The target is diphosphoinositol polyphosphate phosphohydrolase 1.

Target sequence: MMKLKSNQTRTYDGDGYKKRAACLCFRSESEEEVLLVSSSRHPDRWIVPGGGMEPEEEPSVAAVREVCEEAGVKGTLGRLVGIFENQERKHRTYVYVLIVTEVLEDWEDSVNIGRKREWFKIEDAIKVLQCHKPVQASYFETLRQGYPANNGTPVVPTTYSSSVSGIR

Starting binder: PDEIFEKFLELNISVEELKEMVLYVISFGLDEEVVEKLEEVLASVKTPEDVQENKKRLVALMFQYEDDEDTYKAFRLAAKELLEQQ

Folding the sequences together gives this model.
Amino acid sequence: MMKLKSNQTRTYDGDGYKKRAACLCFRSESEEEVLLVSSSRHPDRWIVPGGGMEPEEEPSVAAVREVCEEAGVKGTLGRLVGIFENQERKHRTYVYVLIVTEVLEDWEDSVNIGRKREWFKIEDAIKVLQCHKPVQASYFETLRQGYPANNGTPVVPTTYSSSVSGIR
Amino acid sequence: PDEIFEKFLELNISVEELKEMVLYVISFGLDEEVVEKLEEVLASVKTPEDVQENKKRLVALMFQYEDDEDTYKAFRLAAKELLEQQ
Repeated sequence: MMKLKSNQTRTYDGDGYKKRAACLCFRSESEEEVLLVSSSRHPDRWIVPGGGMEPEEEPSVAAVREVCEEAGVKGTLGRLVGIFENQERKHRTYVYVLIVTEVLEDWEDSVNIGRKREWFKIEDAIKVLQCHKPVQASYFETLRQGYPANNGTPVVPTTYSSSVSGIR
Repeated sequence: PDEIFEKFLELNISVEELKEMVLYVISFGLDEEVVEKLEEVLASVKTPEDVQENKKRLVALMFQYEDDEDTYKAFRLAAKELLEQQ
């Protein structure tokens, strides 16, 4: 007999977008290497750890919880990188920096679904995400610029679109 | 492809077991669109004769949303759990 989870974790914005949170889990404060996790459907593909926000859960709290569950790491939470929309899936994801300070063994997704994790240099992370997770690849764009794009470039929104053409 | 879904399709389960699986998948907090379709499955499964067709509907639904990591994970875990209960 299956045991139901004690909480349903569905939360949505007023426009029907599913609320999600994620972290760019950096190996150190230099932000040169990021932790990715394997896709459960395609274990040879990589994704950024993250997932749905629970009721009344702050985005930063959800981000920390999700990376602990999916990637087995804890750390110091840093800045909000941005809020990213996937219009095809109707997701809205808050993405934070997390500087990893603990790497746990036998974490939830490793035990339950055999999820793997691996460190990538930022350029390599972008490459492995680009084909199947282009919105997640875009999480790294403002990181690469040094300063926010609105500091001297004509970038209008702070929220990034799910459209592949929106990854400029 | 994961052998777990092939084993699931071959598994002989009750109406109650199939409904429990669907409720388990719903509990993951999936997209509203997916949940609505899962609730249609719950409404459709009334007799043992309904079970095999609705197992096929669940697998078809999983493949329809295969690009959503959260959805795929929920279906995979539900199939695994059901098989381990046998």

Every structure and every shift in binding described here is computed, not measured.

The first mutant changes alanine 78 to tyrosine in helix 5 of the binder, where the alanine only grazes target Met2. Carrying this change, the binder is predicted to bind worse than the starting design, which remains the incumbent. The mutant cannot be placed reliably on the target, so its contacts offer no explanation, though the site may lack room for a ring.

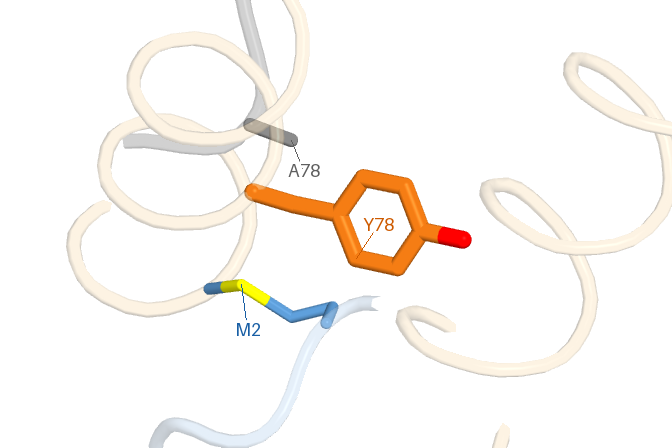
Alanine 78 to tyrosine beside target Met2, with the old side chain gray, the new one orange and the target's residues blue. Only one of the repeated predictions is pictured each time, with dashes for its possible hydrogen bonds; only those that persist from model to model count as bonds in the text.

Next comes phenylalanine 28 to leucine, in helix 2. The phenylalanine rests against target Lys5, and its backbone hydrogen-bonds to target Thr9. The predicted consequence is impaired binding. No trustworthy arrangement of the complex emerges, but a flat ring plausibly supports the lysine's long hydrocarbon stem better than leucine can.

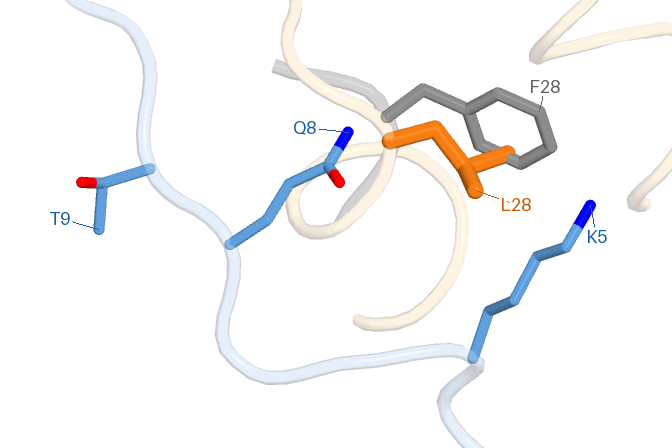
Phenylalanine 28 to leucine, with target Lys5, Gln8 and Thr9.

Changing glutamate 69 to aspartate shortens an acid in helix 5. The glutamate hydrogen-bonds to target Ser39 and Ser40, lies against Ile47 and forms a salt bridge with Arg115. For this mutant, predicted binding is far better, and it becomes the incumbent. Asp69 keeps the Ser40, Ile47 and Arg115 contacts, although it gives up Ser39 and sits near the like charge of target Glu70. Elsewhere, binder Asp31 gains packing against target His91, and binder Gln85 loses its packing against Met2. The shorter acid may fit with less strain, though the contacts alone do not explain so large a gain.

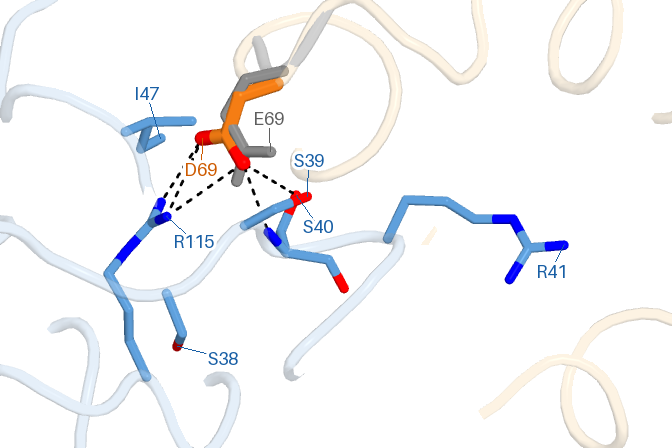
Glutamate 69 to aspartate, with target Ser39, Ser40, Ile47 and Arg115.

Leucine 77 to glycine removes a helix 5 side chain that lies against target Asn112 and Ile113. Here, predicted binding suffers greatly. Gly77 holds no lasting contact, and binder Tyr24, Phe28 and Asp31 each lose some packing as well. Glycine offers no hydrophobic side chain and tends to loosen helices, which may explain why the damage spreads.

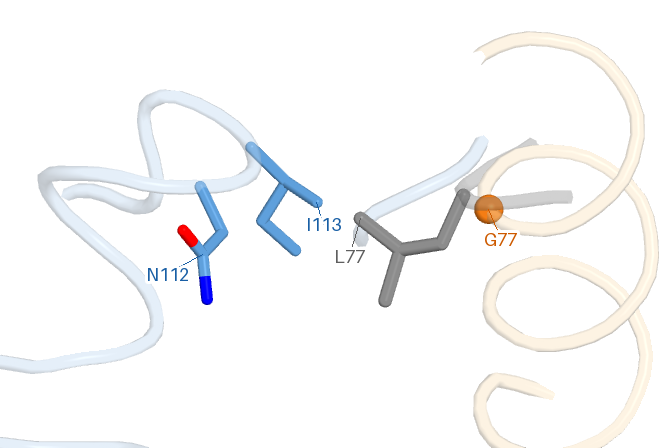
Leucine 77 to glycine, with target Asn112 and Ile113.

Alanine 78 to leucine revisits the small residue at the fringe of target Met2. With this change, the binder is expected to bind worse than the incumbent. Leu78 finds no stable partner on the target. Since tyrosine also loses here, the position probably favors a small side chain.

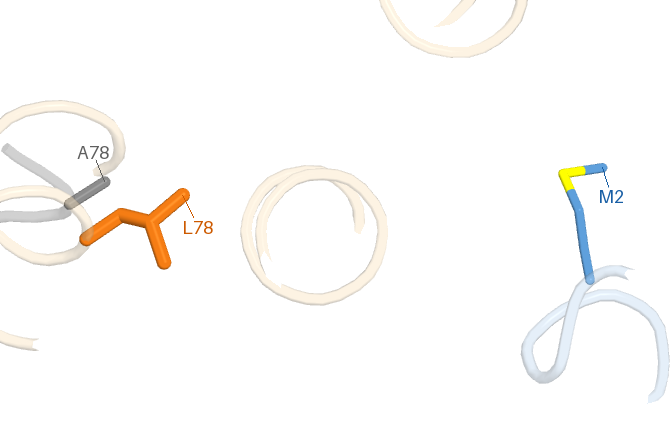
Alanine 78 to leucine, with target Met2.

Aspartate 70 to isoleucine replaces a helix 5 acid that forms salt bridges with target Lys18 and Arg20, close to the target's own Glu70. What follows is a large predicted impairment. The bound position becomes uncertain. A likely reading is that pairing with those basic residues outweighs any repulsion from the glutamate, and isoleucine has no charge to offer them.

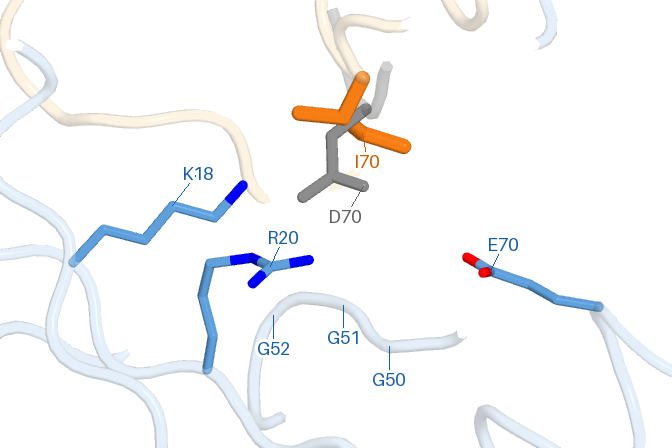
Aspartate 70 to isoleucine, overlaid on the earlier design's pose, with target Lys18, Arg20 and Glu70.

One helical turn along is lysine 73 to histidine. The lysine forms a salt bridge with target Asp109 and leans on Ile113, near the like charge of Arg115. For the histidine mutant, modelled binding is far worse. Its placement is too doubtful to read contacts from, but histidine is shorter and mostly neutral, so it probably cannot preserve the salt bridge.

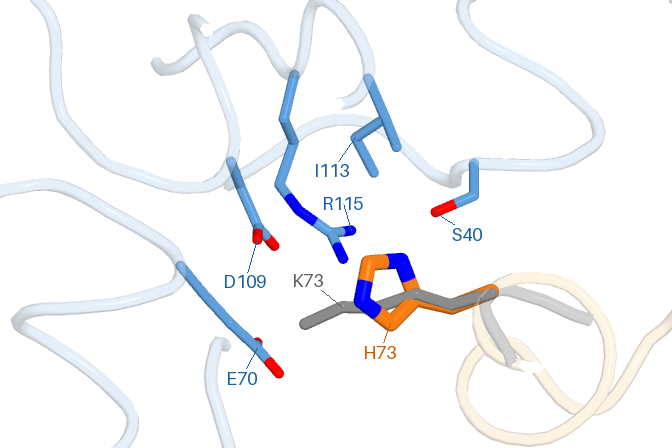
Lysine 73 to histidine, with target Asp109, Ile113 and Arg115.

In helix 3, glutamate 32 to leucine alters a residue that only brushes target Tyr12 and Gly16. In this case predicted binding improves, and the new incumbent carries Leu32 along with Asp69. The leucine settles against both target residues, while the backbone of binder Asp69 loses a hydrogen bond to target Ser40. An aromatic ring and a glycine present a largely uncharged surface, which a hydrophobic side chain probably covers more readily than an acid that prefers water.

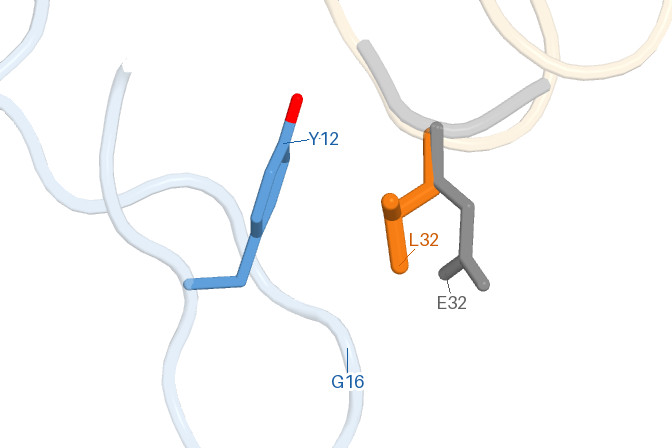
Glutamate 32 to leucine, with target Tyr12 and Gly16.

Leucine 32 to isoleucine reshapes the side chain now covering target Tyr12 and Gly16. Carrying isoleucine, the binder is predicted to bind much like the incumbent, so leucine stays. Ile32 retains Tyr12 but not Gly16, suggesting that hydrophobic contact with the tyrosine is what matters most.

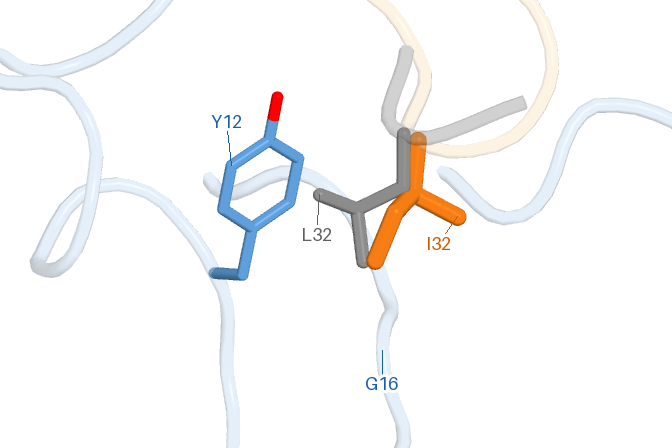
Leucine 32 to isoleucine, with target Tyr12 and Gly16.

In helix 4, the binder is changed from glutamate 66 to leucine. The glutamate lies along target Arg41 and forms a salt bridge with it. The computed result is severely impaired binding. Leu66 still touches the arginine but cannot pair with its charge. Binder Asp69 regains its backbone bond to target Ser40, and binder Leu32 slips off Gly16. Covering the arginine without supplying a countercharge may be the costly part.

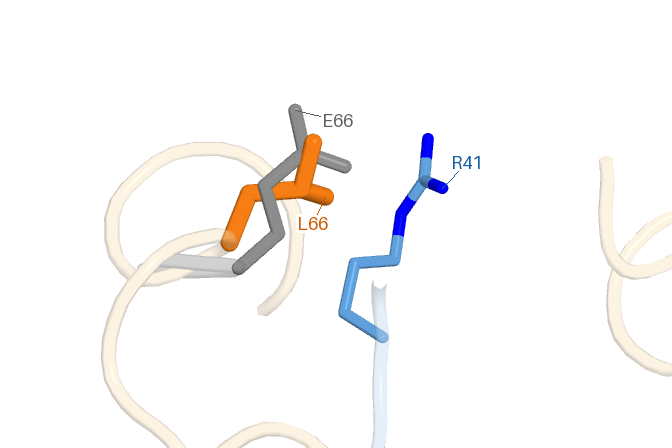
Glutamate 66 to leucine, with target Arg41.

Valine 35 to isoleucine enlarges a helix 3 residue that, in the incumbent, just reaches target Tyr12. For this mutant, the interface is expected to bind about as well as before, and valine is kept. Ile35 meets the tyrosine just as lightly, so the extra carbon apparently buries little new surface.

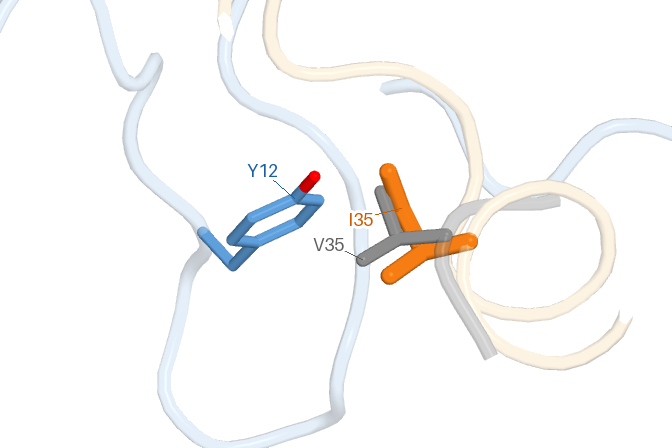
Valine 35 to isoleucine, with target Tyr12.

Aspartate 70 to proline returns to the acid that pairs with target Lys18 and Arg20. Predicted binding suffers heavily. As with isoleucine, there is no dependable model of the complex. Proline may also distort the helix, but the missing negative charge is the simplest explanation for both mutants.

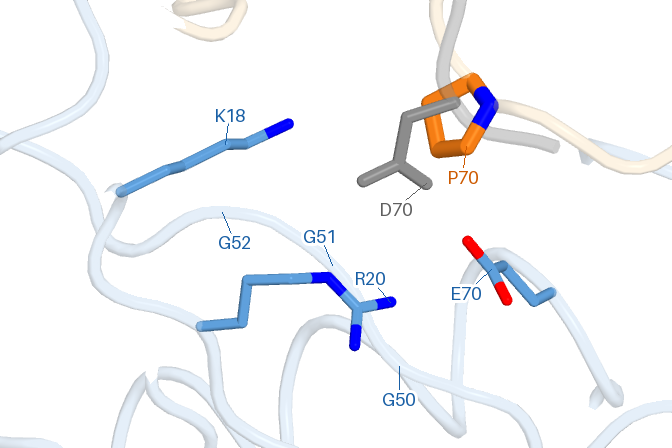
Aspartate 70 to proline, overlaid on the earlier design's pose, with target Lys18, Arg20 and Glu70.

Leucine 23 to methionine alters a helix 2 residue in faint contact with target Leu4. With methionine, the binder's computed binding roughly matches the incumbent's, and the change is not carried forward. Met23 does nestle against Leu4, a reminder that an added contact need not bring a gain. The cost of ordering a flexible side chain may cancel it.

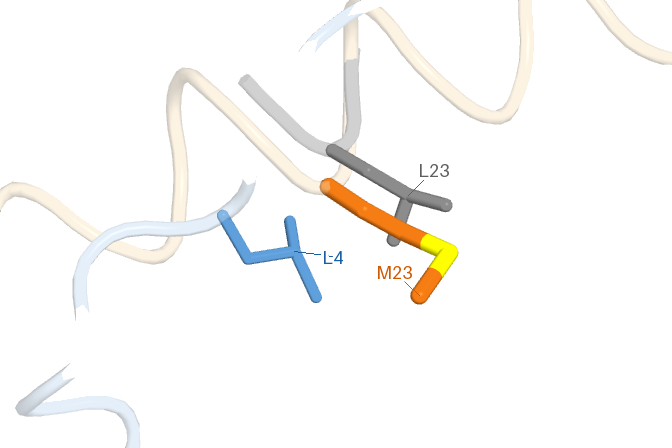
Leucine 23 to methionine, with target Leu4.

Lysine 73 to tyrosine puts a ring where the lysine pairs with target Asp109 and touches Ile113. What follows for binding is a large predicted loss. Tyr73 hydrogen-bonds to target Asp109 and Asn112 and presses against Asp109 and Ile113, while binder Leu77 loses its hold on Ile113. Taken with the histidine mutant, this suggests that neutral contacts cannot replace a positive charge on a long, slender side chain.

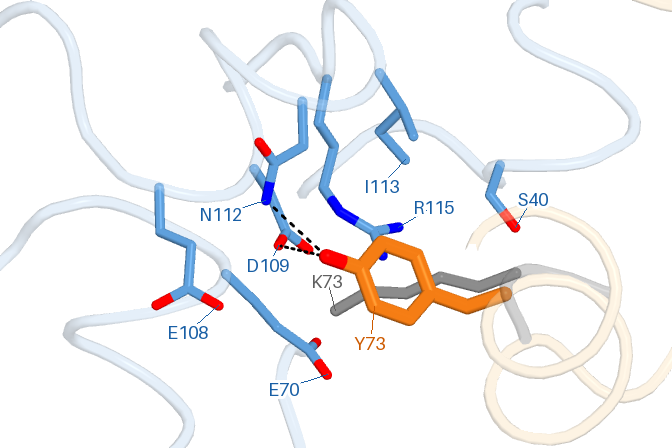
Lysine 73 to tyrosine, with target Asp109, Asn112 and Ile113.

Glutamate 66 to tryptophan exchanges the salt-bridge partner of target Arg41 for a large aromatic group. For the tryptophan mutant, modelled binding is far worse. Trp66 lies against the arginine without a salt bridge, and binder Asp31 loses its packing against target His91. As with leucine, uncharged bulk seems poorly suited to this spot.

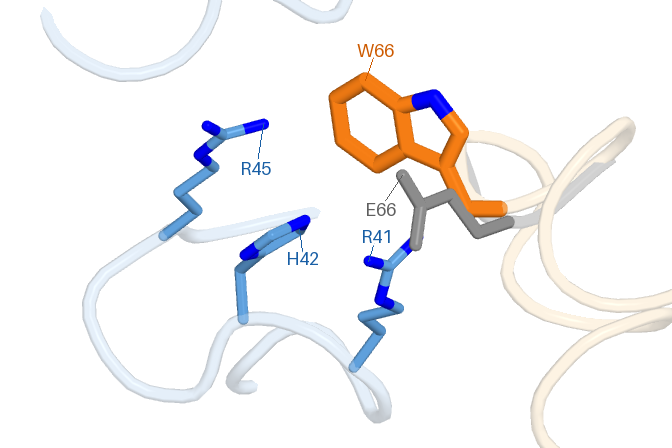
Glutamate 66 to tryptophan, with target Arg41, His42 and Arg45.

Glutamate 66 to aspartate shortens the same partner of target Arg41. Predicted binding is essentially unaffected, so the incumbent stands. Asp66 keeps both the packing and the salt bridge, although binder Asp31 again loses its packing against target His91. Either acid appears able to reach the flexible arginine.

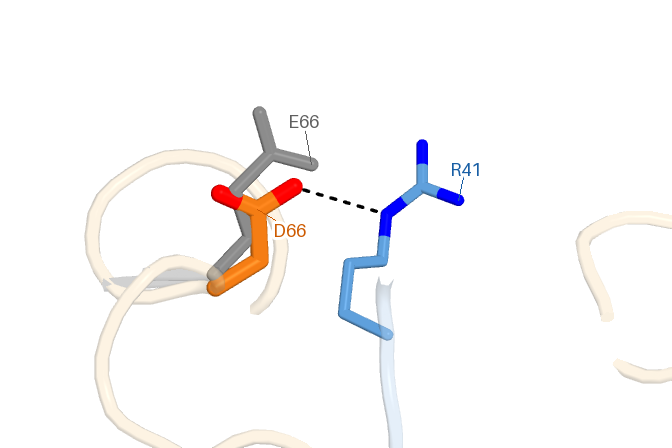
Glutamate 66 to aspartate, with target Arg41.

Glutamate 81 to aspartate trims a helix 5 side chain that rests on target Met2. Carrying this change, the binder is expected to bind about like the incumbent, which is retained. Asp81 makes no persistent contact, and binder Tyr24 also parts from Met2. These particular contacts with the target's N-terminus probably contribute little.

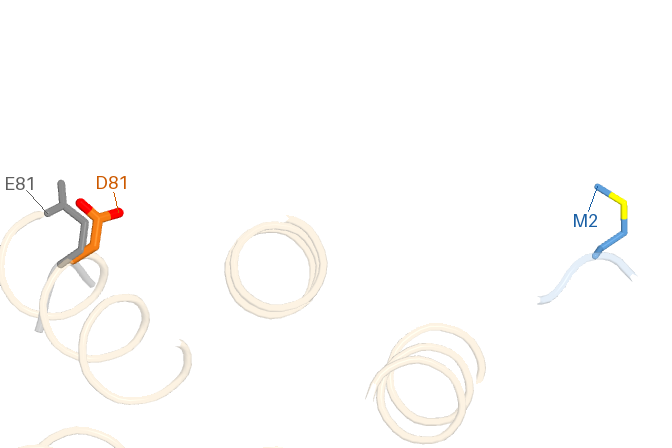
Glutamate 81 to aspartate, with target Met2.

Glutamate 66 to glycine removes the side chain that lies along target Arg41 and pairs with its charge. The predicted effect is enhanced binding, and this mutant becomes the incumbent. Gly66 scarcely reaches the arginine, but neighboring binder Asp67 takes over the salt bridge. Binder Pro1 now meets target Pro43, and binder Arg76 hydrogen-bonds to the backbone of target Ile113. Glycine may provide the room or flexibility for this rearrangement. That would fit the whole series: Arg41 keeps an acidic partner with glutamate, aspartate or glycine at 66, whereas leucine and tryptophan bring no replacement.

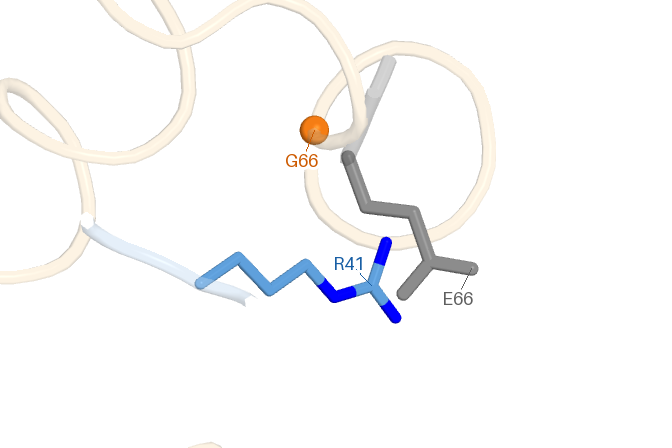
Glutamate 66 to glycine, with target Arg41.

The best design overall thus combines glutamate 69 to aspartate, glutamate 32 to leucine and glutamate 66 to glycine. It is predicted to bind far better than the starting design, and its interface is modelled with confidence.

Final binder: PDEIFEKFLELNISVEELKEMVLYVISFGLDLEVVEKLEEVLASVKTPEDVQENKKRLVALMFQYGDDDDTYKAFRLAAKELLEQQ

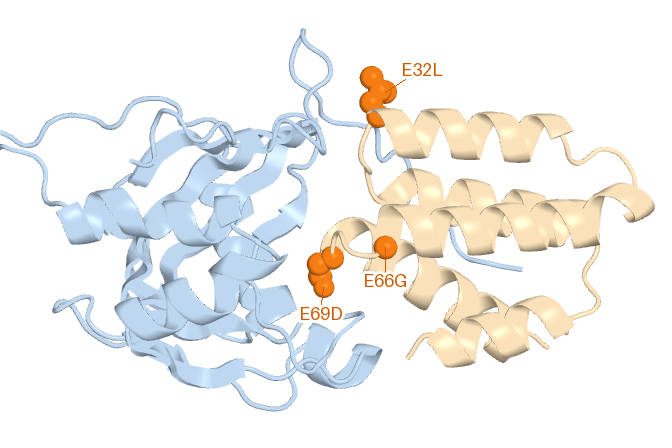
The whole final complex, with the target pale blue, the binder pale orange and the side chains that differ from the start as orange spheres.

The predictions favor a binder that matches this target's charges from helix 5 and the loop before it. Position 69 does better with the shorter acid, aspartate, facing target Ser40 and Arg115. Position 70 calls for an acid to pair with target Lys18 and Arg20, and position 73 for a lysine to meet target Asp109. Target Arg41 appears to want an acidic partner too, best supplied here by binder Asp67 with glycine at 66.

Around these charges, the predictions favor hydrophobic support: leucine at 77 against target Ile113, phenylalanine at 28 against target Lys5, and leucine or isoleucine at 32 against target Tyr12. The conservative changes tried at binder positions 23, 35 and 81 make little difference. The changes to avoid are those that remove the charge at 70, put a ring in place of the lysine at 73, set uncharged bulk at 66, enlarge the alanine at 78, or shrink the side chains at 28 and 77.